Researcher: The target is thioredoxin from Buchnera aphidicola: MNNNNIIIVTDKNFETLVLEEKKPVLVDFWAPWCNPCKILSPILEEIAQEYIKTIVIAKINVDENPNIAPQYSIRGIPTLLFFKEGNLLGTKVGALSKLELKNFLDTHLNK

The starting design is an antibody Fv: VH: EVQLVQSGAEVKKPGESLKISCKGSGYFRKTDQIGWVRQMPGKGLEWMGLIYPQSGFTEYSPSFQGQVTISADKSITTAYLQWSSLKASDTAMYYCARLVLRKTFVVDSWGQGTLVTVSS VL: DIVMTQTPLSSPVTLGQPASISCRSSQSLEYSEGIYLLSWLQQRPGQPPRLLIYEGSNRYSGVPDRFSGSGAGTDFTLKISRVEAEDVGVYYCMQYFQAPDTFGGGTKVEIK

Predicted structure:
């Protein structure tokens, strides 16, 4: 089954797809040359499937979209930002295990 | 290889304005930042702030917020540091530096410095 | 602001002997396991700073292997295994974990 519940975000659509989204949104800041990002990517695919009714998983390529990362003081990649109702509620930097990512998500989803 | 070339030394009087430049050559990514660092005579390094030249976004250290203006011209890969009204206490060496995104933003290149002397 | 405390203030060293410089941050600089957002810079007399070590322990391209960085959490060390005449200068640690970026006070290495 083709499951496209990971959305691609750009400088032009970040407001609409992330800030105006009704569901909580987890945004992955990444680049194609980033090896830790490659480790995280399959974990995000698993999480997107498991949380398909609860959250939106979004990815933004910082090489092609230079305008959003500065607004959130991104210091490195990968970085995950958790948004709910347009508000930034949590930040995690670096590659995470699946368990670490689930704990992060569950913490913010229960608020 | 990236090189940063700064504008030449300046001798100014208090109250005068000044804009110094930092021109990059070589390959720059859209995510690259240019930072500014002050070194007062005989003292250490002080981070002033940075700019993302592509987006125009700036970030200032609190002690420099409102004291200087950092700007850029992305079409010529140049960042600027600007005072509207210089003080004698602005006498210092000013360095620019490039921050490049590897896994993290790393300061990897430095300009040669611009000496600014402000005297009555 | 993250405070960076460097010791010693001055490190006079006999040529060919090791030097060790300490840097302590007021909070952890850990980005991810083994990766710390701390750089070591060298400033030779009359020259701009130059990068030696980034991410706590990664030697920058072109930096001699006598320079090494180590440490974790809040405690970091720069070592020069055999000091050469060209190593005279001031060494700074720099954190880039949290805005505003901050420097240590510097350590002067000189030949005695």
């Amino acid at each position: 089954m083709n499951n496209n519940n990971i959305i691609i975000v750009t400088d032009k659509n970040f407001e609409t797809l992330v800030l105006e989204e009704k569901k909580p949104v987890l945004v992955d800041f990444w680049a194609p040359w980033c090896n830790p990002c490659k480790i995280l990517s399959p974990i995000l695919e698993e999480i997107a499937q498991e949380y398909i009714k609860t959250i939106v998983i979004a990815k933004i390529n910082v090489d092609e979209n230079p305008n959003i990362a500065p607004q959130y003081s991104i210091r490195g990649i990968p970085t995950l930002l958790f948004f709910k109702e347009g508000n930034l509620l949590g930040t995690k930097v670096g590659a995470l295990s699946k368990l670490e990512l689930k704990n992060f998500l569950d913490t913010h989803l229960n608020k | 290889e990236v090189q940063l070339v700064q504008s030449g030394a300046e001798v100014k009087k208090p109250g005068e304005s000044l804009k110094i430049s930092c021109k990059g050559s070589g390959y720059f990514r859209k995510t690259d930042q240019i930072g500014w660092v002050r070194q007062m005579p005989g003292k250490g390094l002080e981070w002033m702030g940075l700019i993302y030249p592509q987006s125009g976004f700036t970030e200032y250290s609190p002690s420099f917020q409102g004291q200087v203006t950092i700007s850029a011209d992305k079409s010529i890969t140049t960042a600027y540091l600007q005072w509207s009204s210089l003080k004698a206490s602005d006498t210092a060496m000013y360095y620019c530096a490039r921050l490049v995104l590897r896994k993290t933003f790393v300061v990897d290149s430095w300009g040669q410095g611009t000496l600014v002397t402000v005297s009555s | 602001d993250i405070v960076m405390t460097q010791t010693p203030l001055s490190s006079p060293v006999t040529l060919g002997q090791p030097a060790s410089i300490s840097c302590r941050s007021s909070q952890s600089l850990e980005y991810s396991e083994g990766i710390y957002l701390l750089s070591w810079l060298q400033q030779r007399p009359g020259q701009p700073p130059r990068l030696l070590i980034y991410e706590g322990s990664n030697r920058y391209s072109g930096v001699p292997d006598r320079f090494s960085g180590s440490g974790a959490g809040t405690d970091f060390t720069l070592k020069i295994s055999r000091v050469e005449a060209e190593d005279v200068g001031v060494y700074y640690c720099m954190q880039y974990f949290q805005a505003p970026d901050t420097f240590g006070g510097g350590t002067k290495v000189e030949i005695k």

With each chain numbered sequentially and binder residues marked VH or VL, how does it sit?

Modeller: Mostly against target loops. In CDR-H3, VH K103 and F105 form backbone hydrogen bonds with target I77 and R75, while VH L101 lies against target W33, G76 and I77. VH R29 also meets that tryptophan, and VH Y52 and F57 cover target P70 in a helix. VH E59 and VL D101 form salt bridges with target R75. All structures and outcomes here are computed predictions, not measurements.

Researcher: Does VH R102→K compromise binding relative to the parent sequence, meaning the best design so far?

Modeller: No, its predicted binding matches the parent's. This CDR-H3 arginine only grazes target W33 and I77, and lysine grazes W33, so there seems little at stake. The parent stays.

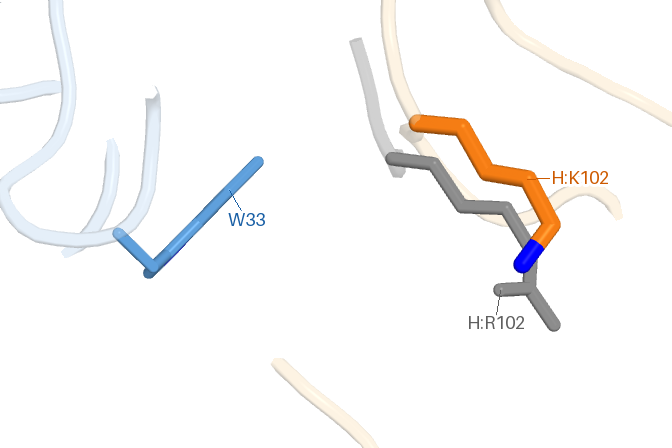
VH R102→K beside target W33, with the old side chain gray, the new one orange and the target blue. In every panel, a dashed line is a polar contact in that particular model; the text goes by what most predictions agree on, which may be fewer bonds.

Researcher: Say whether VH R29→L + VH F105→L raises binding.

Modeller: It doesn't; it sharply lowers predicted binding. In the parent, VH R29 rests on target W33 and VH F105 on target R75. The variant cannot be placed reliably, so its contacts are unknown and neither substitution can be blamed alone.

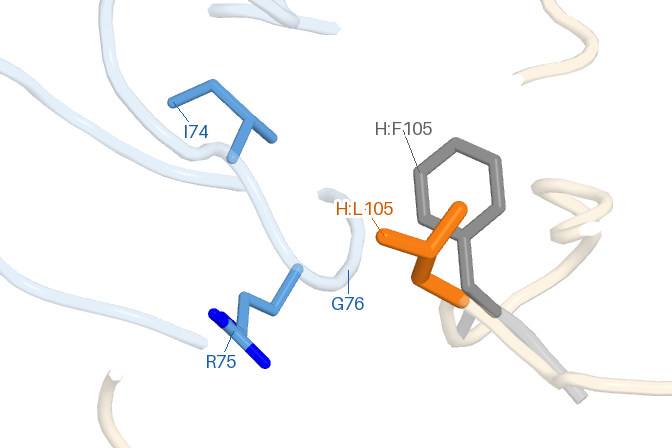
VH F105→L with target I74, R75 and G76.

Researcher: Does VH R29→Y + VH L101→F reduce affinity for the target?

Modeller: Yes, it greatly reduces predicted affinity. Both original side chains lean on target W33. Two added rings might crowd that spot, but the variant has no dependable binding geometry to confirm this.

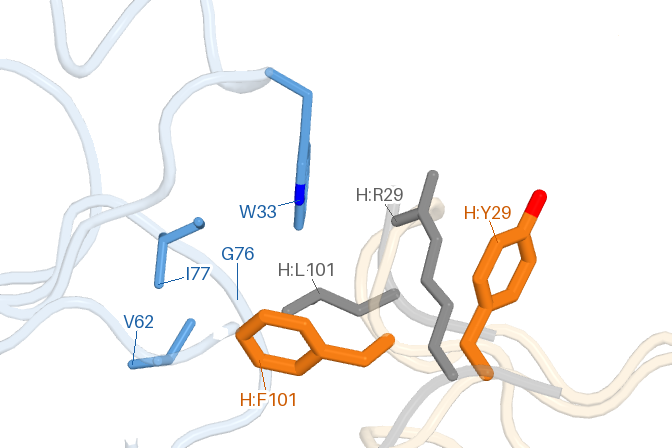
VH R29→Y + VH L101→F with target W33, V62, G76 and I77.

Researcher: Does the VL Y31→F + VL Y96→T variant lose affinity?

Modeller: No, it makes a large predicted gain and becomes the parent sequence. At VL 31 in CDR-L1, phenylalanine still lies against target G76 and V93, but gives up the packing on G94 and tyrosine's hydrogen bonds to the I77 and P78 backbone. At VL 96 in CDR-L3, tyrosine hardly reaches target R75, whereas threonine's backbone hydrogen-bonds to it. A smaller residue may let the loop approach, though either substitution could account for the gain.

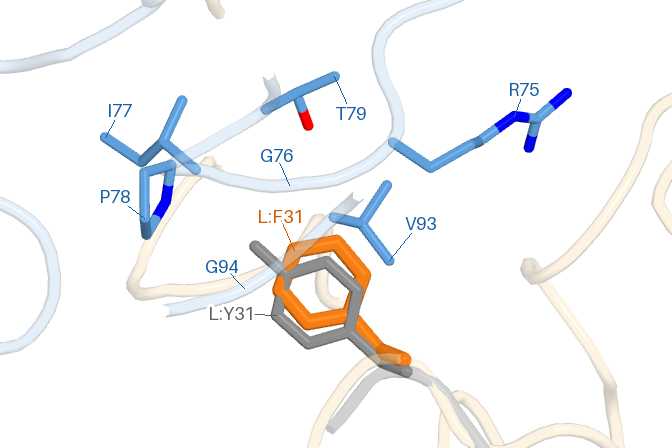
VL Y31→F with target residues including G76, I77, P78, V93 and G94.

Researcher: Does VL L37→Y + VL F97→K compromise binding relative to that parent?

Modeller: No, it's a large predicted improvement, and both are carried forward. At VL 37 in CDR-L1, leucine's glancing contact with target R75 becomes real packing with tyrosine. VL 97 only brushes that arginine before and after, and VL F31 picks up target G94. Aromatic rings suit arginine's flat charged group, making tyrosine the plausible contributor, although the pair doesn't isolate it.

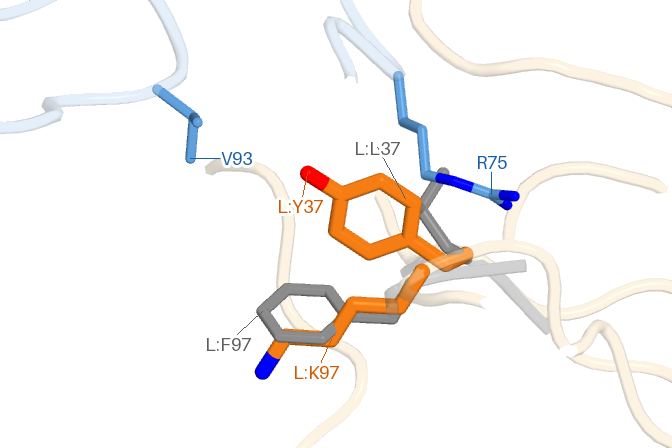
VL L37→Y + VL F97→K with target R75 and V93.

Researcher: Say whether VH S55→I + VH E59→Y raises binding.

Modeller: It doesn't; modelled binding falls steeply. In CDR-H2, isoleucine keeps serine's contact with target N67 and adds P66, which VH Q54 loses. Tyrosine gives up glutamate's salt bridge to target R75 and finds no stable partner. Losing that charge pair is a likely cost, though the two effects aren't separated.

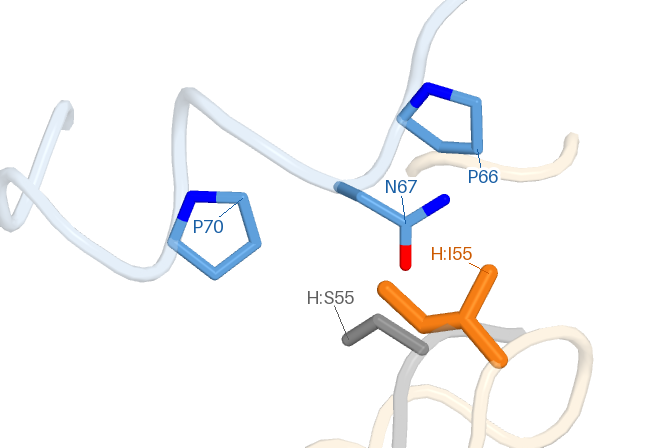
VH S55→I with target P66, N67 and P70.

Researcher: Does VH Y52→N + VL Y37→L reduce affinity?

Modeller: Yes, computed affinity drops a long way. Asparagine loses the ring's packing on target P70 and just skims P66, while leucine scarcely meets target R75. VH K103 also loses target P36, and VL F31 loses target G94. A new salt bridge from VH K30 to target E64 and contact between VH S55 and target P66 apparently cannot compensate.

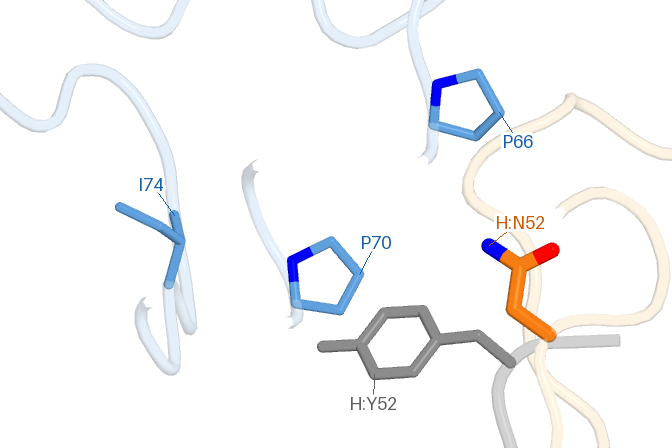
VH Y52→N with target P66, P70 and I74.

Researcher: Does the VH K30→R + VH K103→Y variant lose affinity?

Modeller: No, predicted affinity is preserved, and the parent stays. VH 30 in CDR-H1 trades packing on target P66 for a hydrogen bond to the target E64 backbone. At VH 103, tyrosine keeps both the contact with target P36 and the backbone bond to I77, which may be why little changes.

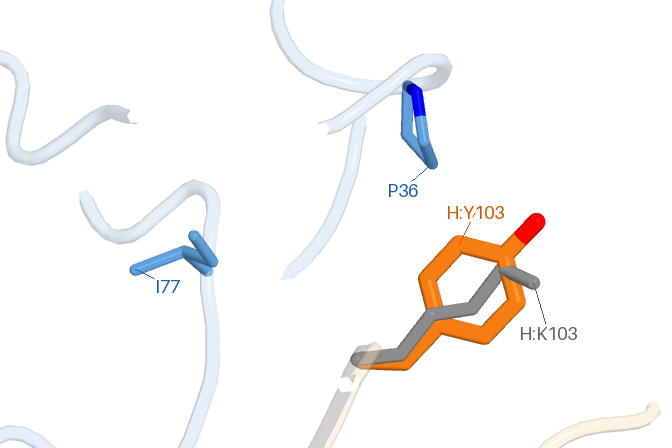
VH K103→Y with target P36 and I77.

Researcher: Does VL Y37→E compromise binding?

Modeller: Yes, it is predicted to. Tyrosine lies against target R75, while glutamate hardly engages it despite the opposite charge. This suggests that the position rewards a ring's reach and surface more than charge.

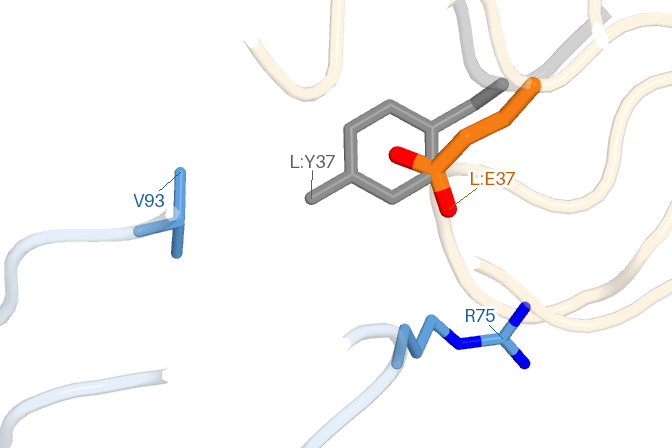
VL Y37→E with target R75 and V93.

Researcher: Say whether VH L50→Q + VH Y52→L raises binding.

Modeller: It doesn't; expected binding is much lower. VH 50 remains at the fringe of target R75. At VH 52, packing on target P70 dwindles to faint contacts with P66, N67 and P70. Both variants lacking this tyrosine fare badly, suggesting its ring matters, although each carries a second substitution.

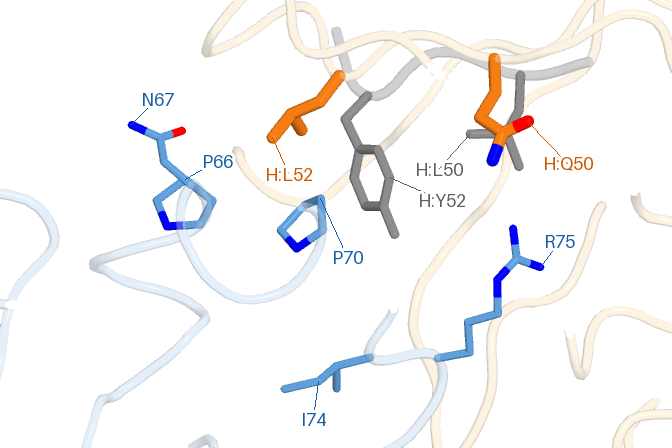
VH L50→Q + VH Y52→L with target P66, N67, P70, I74 and R75.

Researcher: Does VL T96→D + VL K97→Q reduce affinity?

Modeller: No, it leaves predicted affinity about as it is, so the parent is kept. Aspartate retains threonine's backbone hydrogen bond to target R75, and glutamine is as peripheral as lysine. A bond made by the main chain can plausibly tolerate either compact side chain.

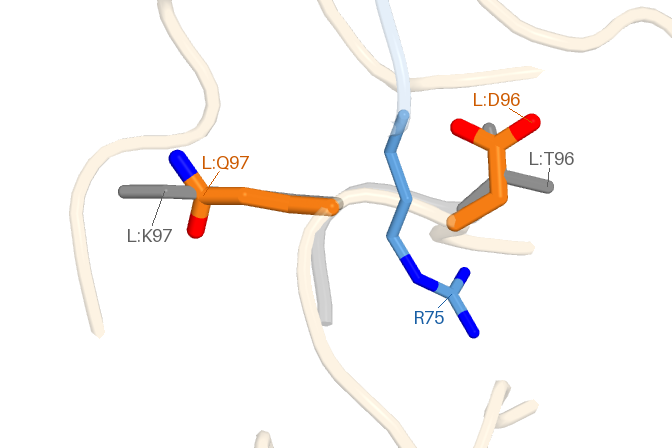
VL T96→D + VL K97→Q with target R75.

Researcher: Does the VH R29→V + VH K103→N variant lose affinity?

Modeller: No, modelled affinity holds, and the parent is unchanged. Valine loses arginine's contact with target W33; asparagine loses target P36 but keeps the backbone bond to I77. Both lost contacts look dispensable. That points suspicion toward VH F105→L and VH L101→F in the earlier pairs, without proving it.

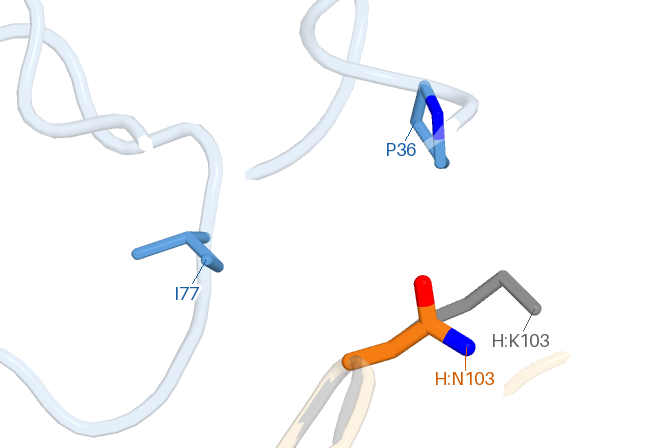
VH K103→N with target P36 and I77.

Researcher: Does VH K103→S compromise binding?

Modeller: No, it's a predicted improvement, and serine joins the parent sequence. It drops lysine's packing on target P36 and keeps the backbone bond to I77. Asparagine does the same in a variant that only ties, so the contacts don't explain the gain.

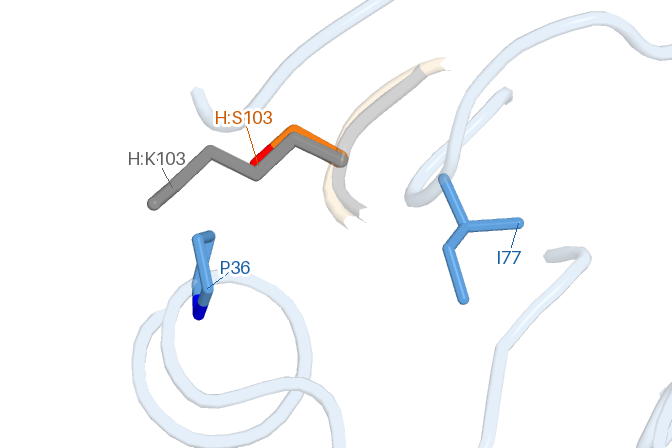
VH K103→S with target P36 and I77.

Researcher: Say whether VL D101→L raises binding.

Modeller: It doesn't; it lowers predicted binding. The CDR-L3 salt bridge to target R75 gives way to a marginal contact, and VL T96 loses its bond to the same arginine. VH L101 gains packing on target G76, which seems too little to offset those polar losses.

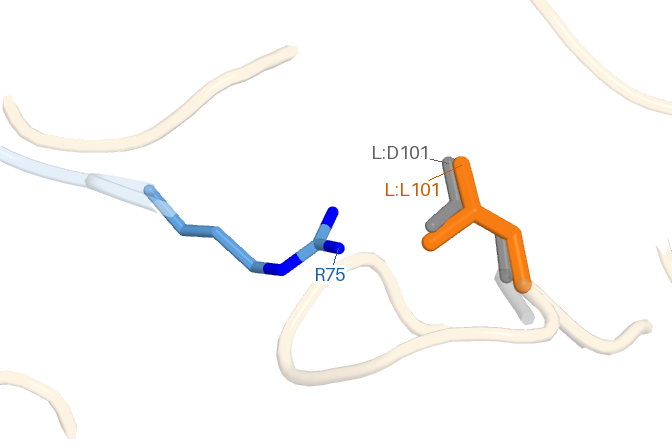
VL D101→L with target R75.

Researcher: Which design ranks highest overall?

Modeller: The one with VH K103→S + VL Y31→F + VL L37→Y + VL Y96→T + VL F97→K. It has a confidently modelled interface and is predicted to bind far better than the start: VH: EVQLVQSGAEVKKPGESLKISCKGSGYFRKTDQIGWVRQMPGKGLEWMGLIYPQSGFTEYSPSFQGQVTISADKSITTAYLQWSSLKASDTAMYYCARLVLRSTFVVDSWGQGTLVTVSS VL: DIVMTQTPLSSPVTLGQPASISCRSSQSLEFSEGIYYLSWLQQRPGQPPRLLIYEGSNRYSGVPDRFSGSGAGTDFTLKISRVEAEDVGVYYCMQTKQAPDTFGGGTKVEIK

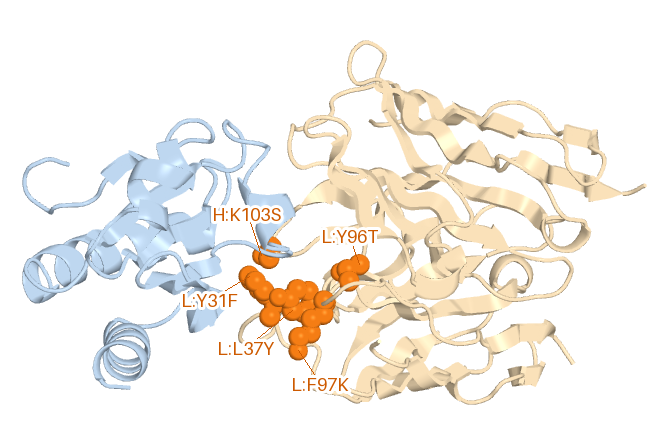
The whole final complex, with the target pale blue, the binder pale orange and side chains that differ from the start as orange spheres.

Researcher: What does this target want from a binder?

Modeller: The predictions favor surrounding target R75 with acids at VH 59 and VL 101, aromatic rings at VL 37 and VH 105, and a compact residue at VL 96 whose backbone can bond to it. They also favor tyrosine at VH 52 over target P70, leucine at VH 101 against target W33 and I77, and phenylalanine at VL 31 by target G76 and V93. VH 103 bonds to target I77 through its backbone and accepts varied side chains, with serine ranking best.

The preferences at VL 37, VL 101 and VH 103 have support from single substitutions; the rest are inferred from pairs. The predictions argue against removing either salt bridge to target R75, replacing the contacting rings with smaller nonaromatic residues, adding bulk at VH 101, or assuming that any acid near the arginine will pair with it.